# Reading an antibody interface with tubulin polymerization promoting protein family member 2

The target is tubulin polymerization promoting protein family member 2, from Sauria: MMSELEKAFHKFAMYGDTAATGNDMTGKNFSKMLKDCGVMDGKAVTSTDVDIVFNKVKTKGARTINFAEFQQAMKELCGKRFKGKSPEEALQAVYALMEGKEPANVGVPNPAPLTSLPQHQISLPSQIHRLPQGTV

The starting antibody Fv, numbered sequentially along each chain, is: VH: QVQLVQSGAEVKKPGASVKVSCKASGYISTTDRINWMRQAPGQGLEWMGWIKLKDGGTTYADKFQGRVTFTLDTSISTAYMELSRLRSDDTAVYYCARGLFYSGLLLLLKWGQGTLVTVSS VL: DVVMTQSPLSLPVTLGQPASISCRSSQSLVESDGYDELHWYLQKPGQSPQLLIYLAENLLWGVPDRFSGSGSGTDFTLKISRVEAEDVGVYYCMQSLQTPLTFGQGTKLEIK

In silico complex, binder last:
């Protein structure tokens, strides 16, 4: 059974390529995933950070990364994205941004409703912050 | 966009000290390191050491050990390099650079504009 | 200390022609993950150095694709397929495998 993170990885790995198996992700789709999910926020994690990490975790000579390499990239980036958290907490916070996500449509102003899954929402930030109940 | 702005040129006599500032504008991660390099007139680049933004931990090149000190003032996003007991051969342009650090990889991505320090009697 | 040796130190080139710069290290720069900790910087006249190539062969975003890097272990090469006027400056290789970080002597590229 694939995790929600691994399902999200496969969806982004297949973006824009009908022949793709979803097992290997290009640098372009890696960047898109991190941008769409908010890991790349343009401040703490920039497009330059994303490009460097992609090239660091991929197998030398490859043009793509697999899921294990993707997870290593998240380990490299999580502390930059979520300062002041433990490594474990920062990693879970990054994963929370991506679980349940799918690629945003770009350049097409006519989105069709998806029939089954609200793949664009992540509620984990509220879980991370653990808000006190305002009941009294 | 990170920008590193260094203090202005300095003229010093042998035996004096100099303190060069490097102010960051924009976001810098605590995982980064501020590196210091120098370049004597007409010569190549020489690494002097770094300071970690996370905890202020320093590493100095052996050549400068005992004469150089790196410090941080995080309240104003500024790193400092102080070089003491100056000699005429310390005349150089001194650079700070943002060192991006990823698990064993260090890249000097953004450099300050440089600070000329001239040591003459 | 890892000694970085560049060749040539002076490189006059005709506009539109290729250029090639060699960098040798006194020891292997390959890390346990298989990557070479070798990077290339350009210092244009009157400017601070700028990163061009990292991990021997990866172009930094925004660097023109006429630049390429190759090599492994102790021998590395930067190539420019067609030199343009804005390529003038001093090229440095740098190793980041161990402290102290060390640069090559620089290769001054100029238009003849």
């Amino acid at each position: 059974m694939m995790s929600e993170l691994e399902k999200a990885f496969h969806k982004f790995a297949m973006y824009g390529d009908t022949a793709a198996t979803g097992n290997d992700m290009t640098g372009k789709n890696f960047s898109k995933m991190l941008k769409d999910c908010g890991v790349m926020d343009g401040k703490a994690v920039t497009s330059t950070d994303v490009d460097i990490v992609f090239n660091k975790v991929k197998t030398k000579g490859a043009r793509t990364i697999n899921f294990a390499e993707f997870q290593q990239a998240m380990k490299e980036l999580c502390g930059k994205r979520f300062k002041g958290k433990s490594p474990e907490e920062a990693l879970q916070a990054v994963y929370a941004l991506m679980e349940g996500k799918e690629p945003a449509n770009v350049g097409v102003p006519n989105p069709a409703p998806l029939t089954s899954l609200p793949q664009h929402q992540i509620s984990l930030p509220s879980q991370i912050h653990r808000l006190p109940q305002g009941t009294v | 966009q990170v920008q590193l702005v260094q203090s202005g040129a300095e003229v010093k006599k042998p035996g004096a000290s100099v303190k060069v500032s490097c102010k960051a504008s924009g976001y810098i991660s605590t995982t980064d390191r501020i590196n210091w390099m120098r370049q004597a007139p007409g010569q190549g680049l020489e690494w002097m050491g770094w300071i970690k933004l996370k905890d202020g931990g320093t590493t100095y090149a052996d050549k400068f050990q005992g004469r150089v000190t790196f410090t941080l003032d995080t309240s104003i996003s500024t790193a400092y390099m102080e070089l003491s007991r100056l000699r005429s051969d310390d005349t150089a342009v001194y650079y700070c650079a943002r060192g991006l650090f990823y698990s064993g990889l260090l890249l000097l991505l953004k450099w300050g504009q440089g600070t000329l320090v001239t040591v003459s009697s | 200390d890892v000694v970085m040796t560049q060749s040539p130190l002076s490189l006059p080139v005709t506009l539109g022609q290729p250029a090639s710069i060699s960098c040798r290290s006194s020891q292997s720069l390959v890390e346990s993950d298989g990557y070479d900790e070798l990077h290339w910087y350009l210092q244009k006249p009157g400017q601070s150095p700028q990163l061009l190539i990292y991990l021997a062969e990866n172009l930094l975003w925004g660097v023109p694709d006429r630049f390429s890097g190759s090599g492994s272990g102790t021998d590395f090469t930067l190539k420019i397929s067609r030199v343009e006027a804005e390529d003038v400056g001093v090229y440095y290789c740098m190793q980041s495998l161990q402290t102290p970080l060390t640069f090559g002597q620089g290769t001054k590229l100029e238009i003849k």

Every structure and every effect on binding described here comes from computation, not from an experiment.

## Around target K56

The first step, light E37Y, is worth a look because it is predicted to improve binding. In CDR-L1, the glutamate forms a salt bridge with target K56, whereas the tyrosine only grazes that lysine, and the pose shifts. Giving up a salt bridge does not explain a gain, though a neutral ring may be easier to accommodate here than a charge that prefers water. The mutation is carried forward.

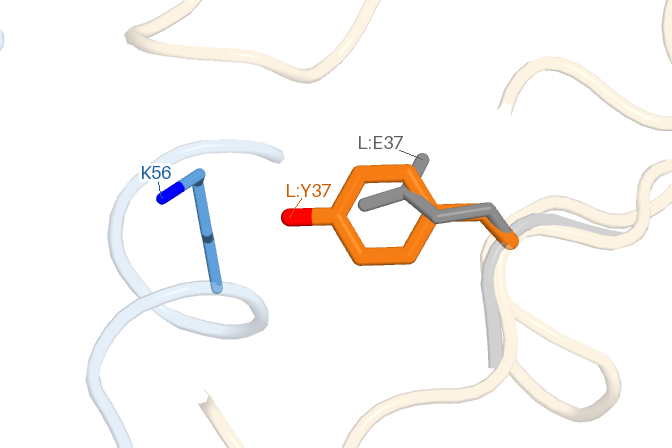
Light E37Y near target K56, with the old binder laid onto the new pose, the old side chain in gray, the new one in orange and the target in blue. Throughout, dashed lines are the polar contacts of just the one model drawn; the description keeps to bonds found in a majority of the models.

## CDR-H3 and the helix around target I52

After heavy L105F, predicted binding deteriorates sharply from the best design so far. The leucine rests against target K56, and the phenylalanine reaches both K56 and I52 in a shifted pose. Touching more of the target is not the same as fitting it: the larger, rigid ring may push its neighbors out of place. Leucine stays.

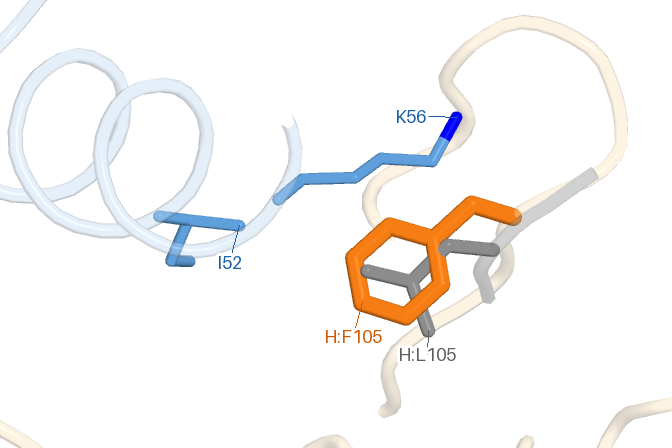
Heavy L105F beside target I52 and K56.

Following heavy Y102H, the modelled complex shows greatly impaired binding. The tyrosine hydrogen-bonds to target D49 and lies against I52, V53, K56 and K80. Histidine keeps the hydrogen bond but loses I52 and K56, and the altered pose brings heavy R98 near target K80, another positive charge. The bond to D49 appears insufficient without the broader surface of tyrosine, which is retained.

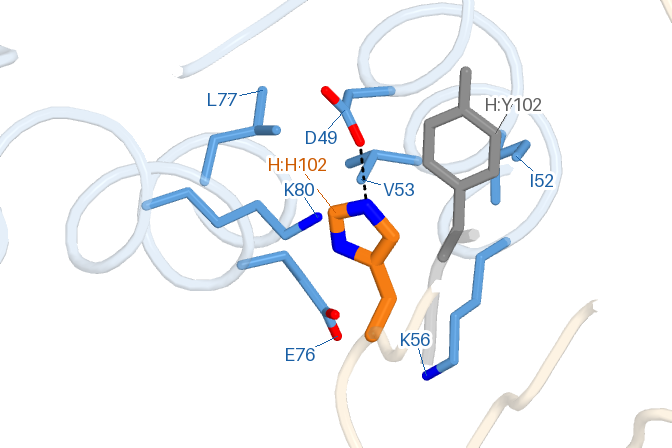
Heavy Y102H among target D49, I52, V53, K56 and K80.

The heavy L109V variant is expected to bind about as strongly as the best design so far. Leucine only brushes target T48, and the shorter valine has no lasting contact once the pose adjusts. There seems to be little to lose here in this design, and the mutation is not kept.

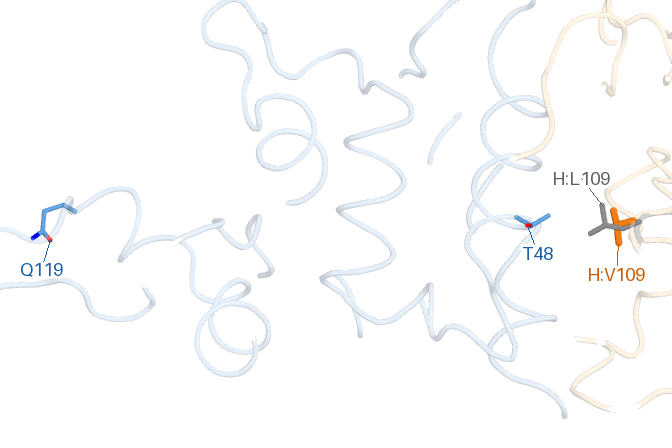
Heavy L109V with target T48 and Q119.

In the heavy Y102L variant, the binder's computed hold on the target is weaker. Leucine preserves the nonpolar contacts with target I52 and V53 but gives up K56, K80 and the hydrogen bond to D49. As the pose moves, heavy L105 leaves target K56 and heavy R98 again approaches target K80.

The penalty is smaller than with histidine, which suggests that covering target I52 matters more than keeping the hydrogen bond. Tyrosine does both, and it stays.

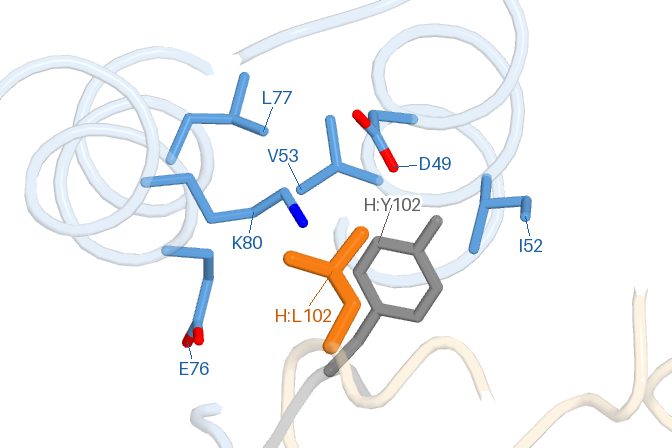
Heavy Y102L near target D49, I52, V53 and K80, with the old binder laid onto the new pose.

## Where both chains meet target I52

Light Y54S deserves a look because it is predicted to impair binding severely. This framework tyrosine sits against target I52 and N55 and hydrogen-bonds to N55. With serine, the complex cannot be modelled reliably, so there are no new contacts to compare. Serine has a hydroxyl too, but it probably lacks the reach and surface that the ring supplies. The mutation is dropped.

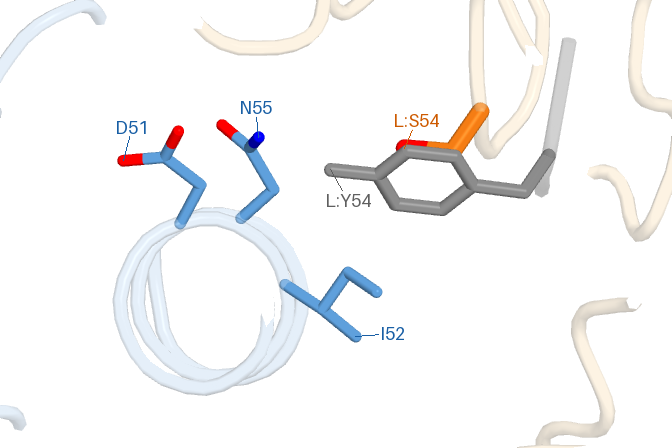
Light Y54S with target D51, I52 and N55.

Predicted binding after heavy L107Q deteriorates by a wide margin. The CDR-H3 leucine meets target I52, one hydrophobic side chain against another, while the glutamine variant yields no trustworthy pose. A polar amide is plausibly a poor partner for isoleucine, which offers no hydrogen bond to replace those lost to water. Leucine remains.

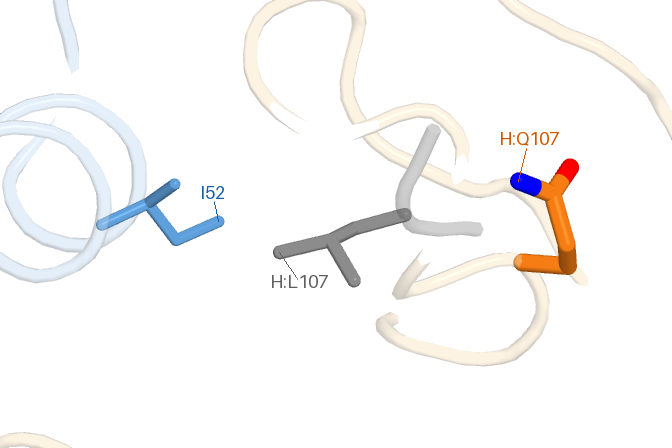
Heavy L107Q beside target I52.

## Along the heavy-chain loops

Following heavy K110V, the complex shows essentially unchanged binding in the model. The pose shifts, but neither side chain at this CDR-H3 position keeps a steady contact with the target, which may be why removing the charge matters so little. Lysine stays.

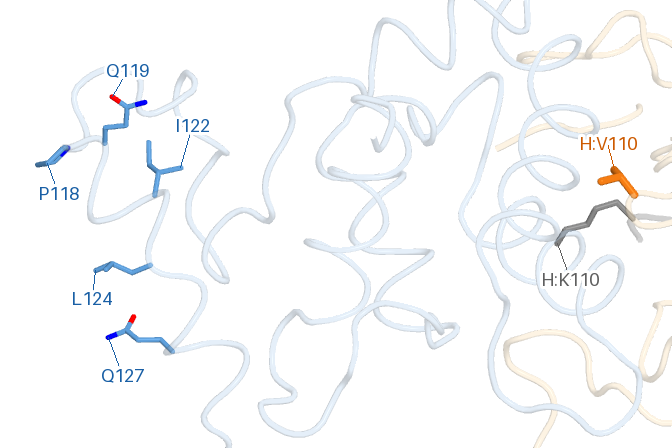
Heavy K110V with target P118, Q119, I122, L124 and Q127.

The heavy T30D variant is predicted to bind about as well as the best design so far. In CDR-H1, threonine and aspartate both merely skim target K83, despite a change in pose. An acid near a lysine could form a salt bridge, but none appears here, and the mutation is left behind.

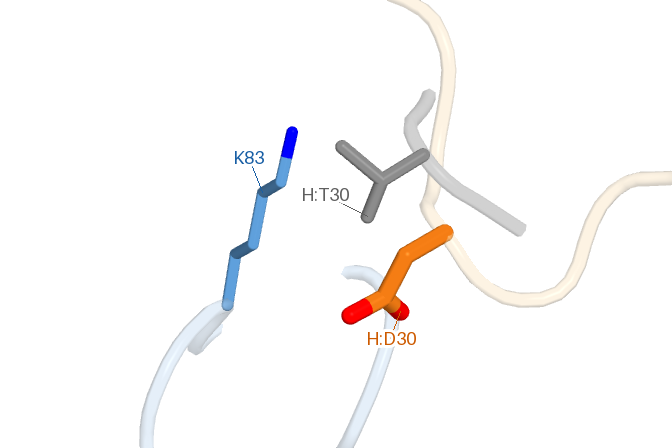
Heavy T30D near target K83.

In the heavy L100A variant, the binder's predicted hold is stronger. The CDR-H3 leucine makes only glancing contact with target D49, and alanine makes none that persists. In the new pose, heavy L109 settles against target I52, so trimming the side chain may let the loop seat better. Heavy R98 also nears target K80, showing that this pairing of like charges need not spoil a design. The mutation joins light E37Y in the best design so far.

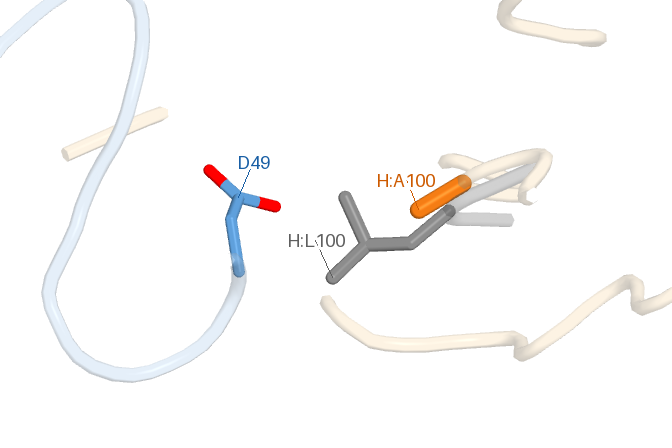
Heavy L100A near target D49.

## CDR-L1 and the target backbone from N55 to K60

Light Y35H merits a look because it improves computed binding. Tyrosine hydrogen-bonds to the backbone of target N55, K58 and K60 and leans on K60. Histidine bonds to the backbone of N55, K56 and K58 and touches both K56 and K60.

The surrounding interface rearranges too. Light L55 meets target K56, and light E57 gains a salt bridge to target K58 and contact with K60. Heavy Y27 loses target K83 and its bond to the K80 backbone, while heavy R98 moves away from target K80. The smaller side chain may allow the light chain a better fit, although no single contact can be credited. The mutation is carried forward.

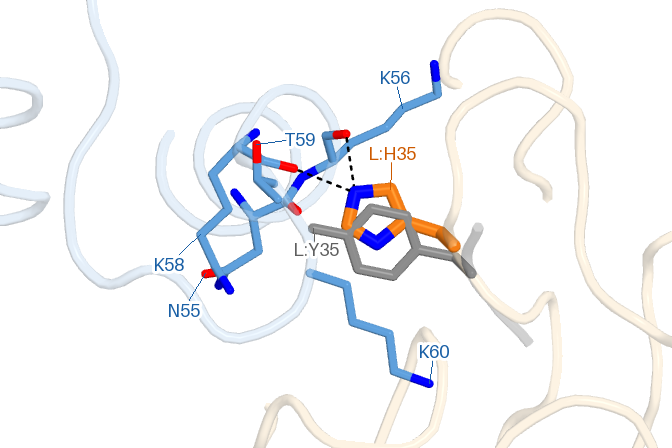
Light Y35H beside target N55, K56, K58, T59 and K60.

## The heavy chain near target K80

After heavy F101G, predicted binding remains comparable. This CDR-H3 position hydrogen-bonds to target K80 through its own backbone, and glycine preserves that bond as the pose shifts. The ring therefore looks dispensable, but removing it brings no clear gain, so phenylalanine stays.

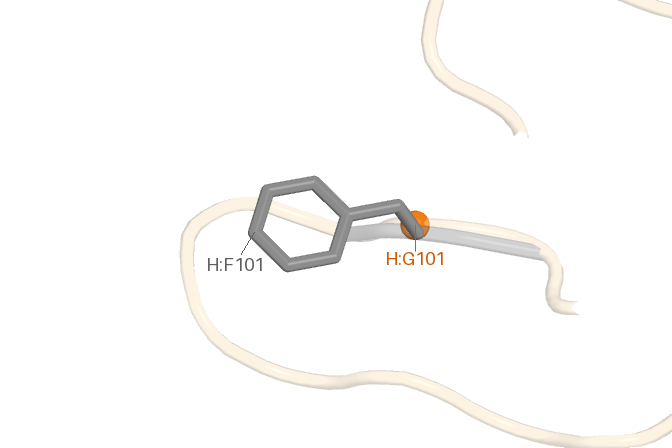
Heavy F101G, with the old binder laid onto the new pose and no target residue close enough to draw.

Following heavy S29K, the modelled complex binds much as before. The CDR-H1 serine scarcely reaches target K80, whereas lysine touches A44 and forms a salt bridge with D49. Light N58 also gains a hydrogen bond to target K58. However, the shifted pose loses the salt bridges from heavy D32 to target K80 and from light E57 to target K58. Gains and losses plausibly cancel, and serine is retained.

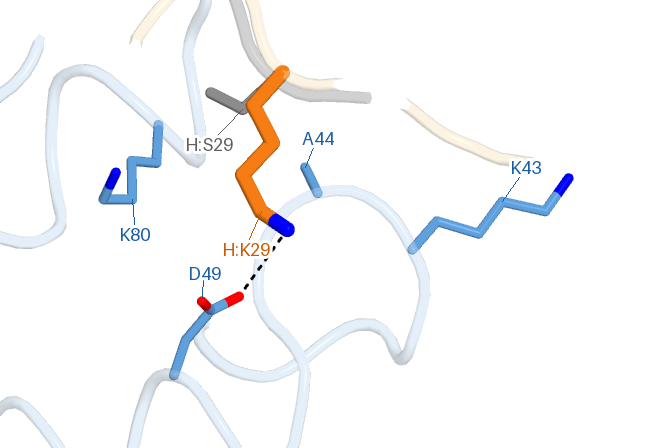
Heavy S29K among target K43, A44, D49 and K80.

## CDR-L1 beside target K56

The light H35N variant is expected to bind about as strongly as the best design so far. Of histidine's backbone bonds and lysine contacts, asparagine keeps only the hydrogen bond to the target K56 backbone. The pose shifts, and light D33 gains a salt bridge to that lysine, which may compensate. Histidine and asparagine are both smaller than tyrosine and both bond to the target K56 backbone, so those shared features may be what this position rewards. Histidine stays.

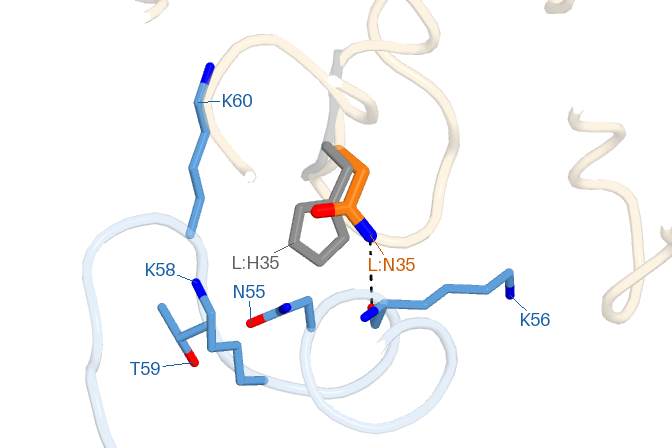
Light H35N beside target N55, K56, K58, T59 and K60.

## CDR-H1 and CDR-L2

In the heavy Y27V variant, the computed hold on the target is about the same. The CDR-H1 tyrosine lies against target K43 and A44, while valine keeps only K43 in an adjusted pose. The ring's extra reach seems to add little, and the mutation is not adopted.

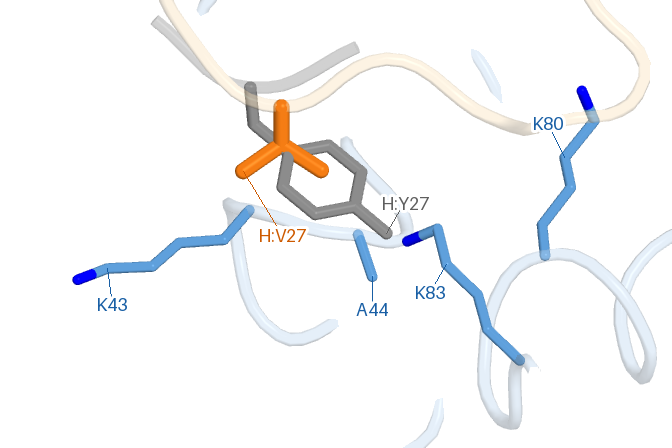
Heavy Y27V with target K43, A44, K80 and K83.

Light L59R is worth a look because it adds a charge without appreciably moving predicted binding. Neither leucine nor arginine at this CDR-L2 position has a stable contact with the target, so the charge is probably too distant to matter. Leucine stays.

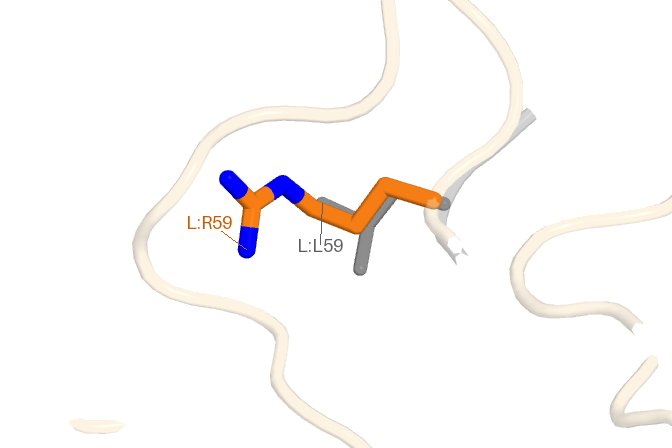
Light L59R, with no target residue close enough to draw.

## The whole interface

The best design overall carries light E37Y + heavy L100A + light Y35H. It is predicted to bind far better than the start, and its interface is modelled with confidence.

Its sequence is: VH: QVQLVQSGAEVKKPGASVKVSCKASGYISTTDRINWMRQAPGQGLEWMGWIKLKDGGTTYADKFQGRVTFTLDTSISTAYMELSRLRSDDTAVYYCARGAFYSGLLLLLKWGQGTLVTVSS VL: DVVMTQSPLSLPVTLGQPASISCRSSQSLVESDGHDYLHWYLQKPGQSPQLLIYLAENLLWGVPDRFSGSGSGTDFTLKISRVEAEDVGVYYCMQSLQTPLTFGQGTKLEIK

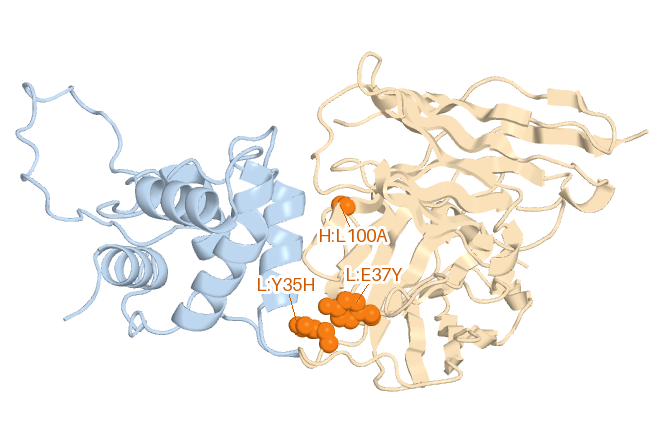
The final complex, with the target in pale blue, the binder in pale orange and the side chains that differ from the start as orange spheres.

The predictions favor a binder that covers the helical patch around target I52 with well-fitted hydrophobic and aromatic side chains. That means tyrosine at heavy 102 and light 54, combining a broad ring with a hydrogen bond to target D49 and N55 respectively. It also means leucine at heavy 107 against target I52 and at heavy 105 against target K56.

Around this core, they favor a compact hydrogen-bonding residue, histidine or asparagine, at light 35, tyrosine over glutamate at light 37, and alanine over leucine at heavy 100. Heavy D32, light D36 and light E57 pair with target K80, K60 and K58 in the final model, though no step tests those acids directly.

The changes to avoid, by the same predictions, are shrinking either core tyrosine, putting a polar side chain at heavy 107 and crowding heavy 105 with a ring. Adding charges at the rim brings no clear predicted benefit, even when a new salt bridge forms.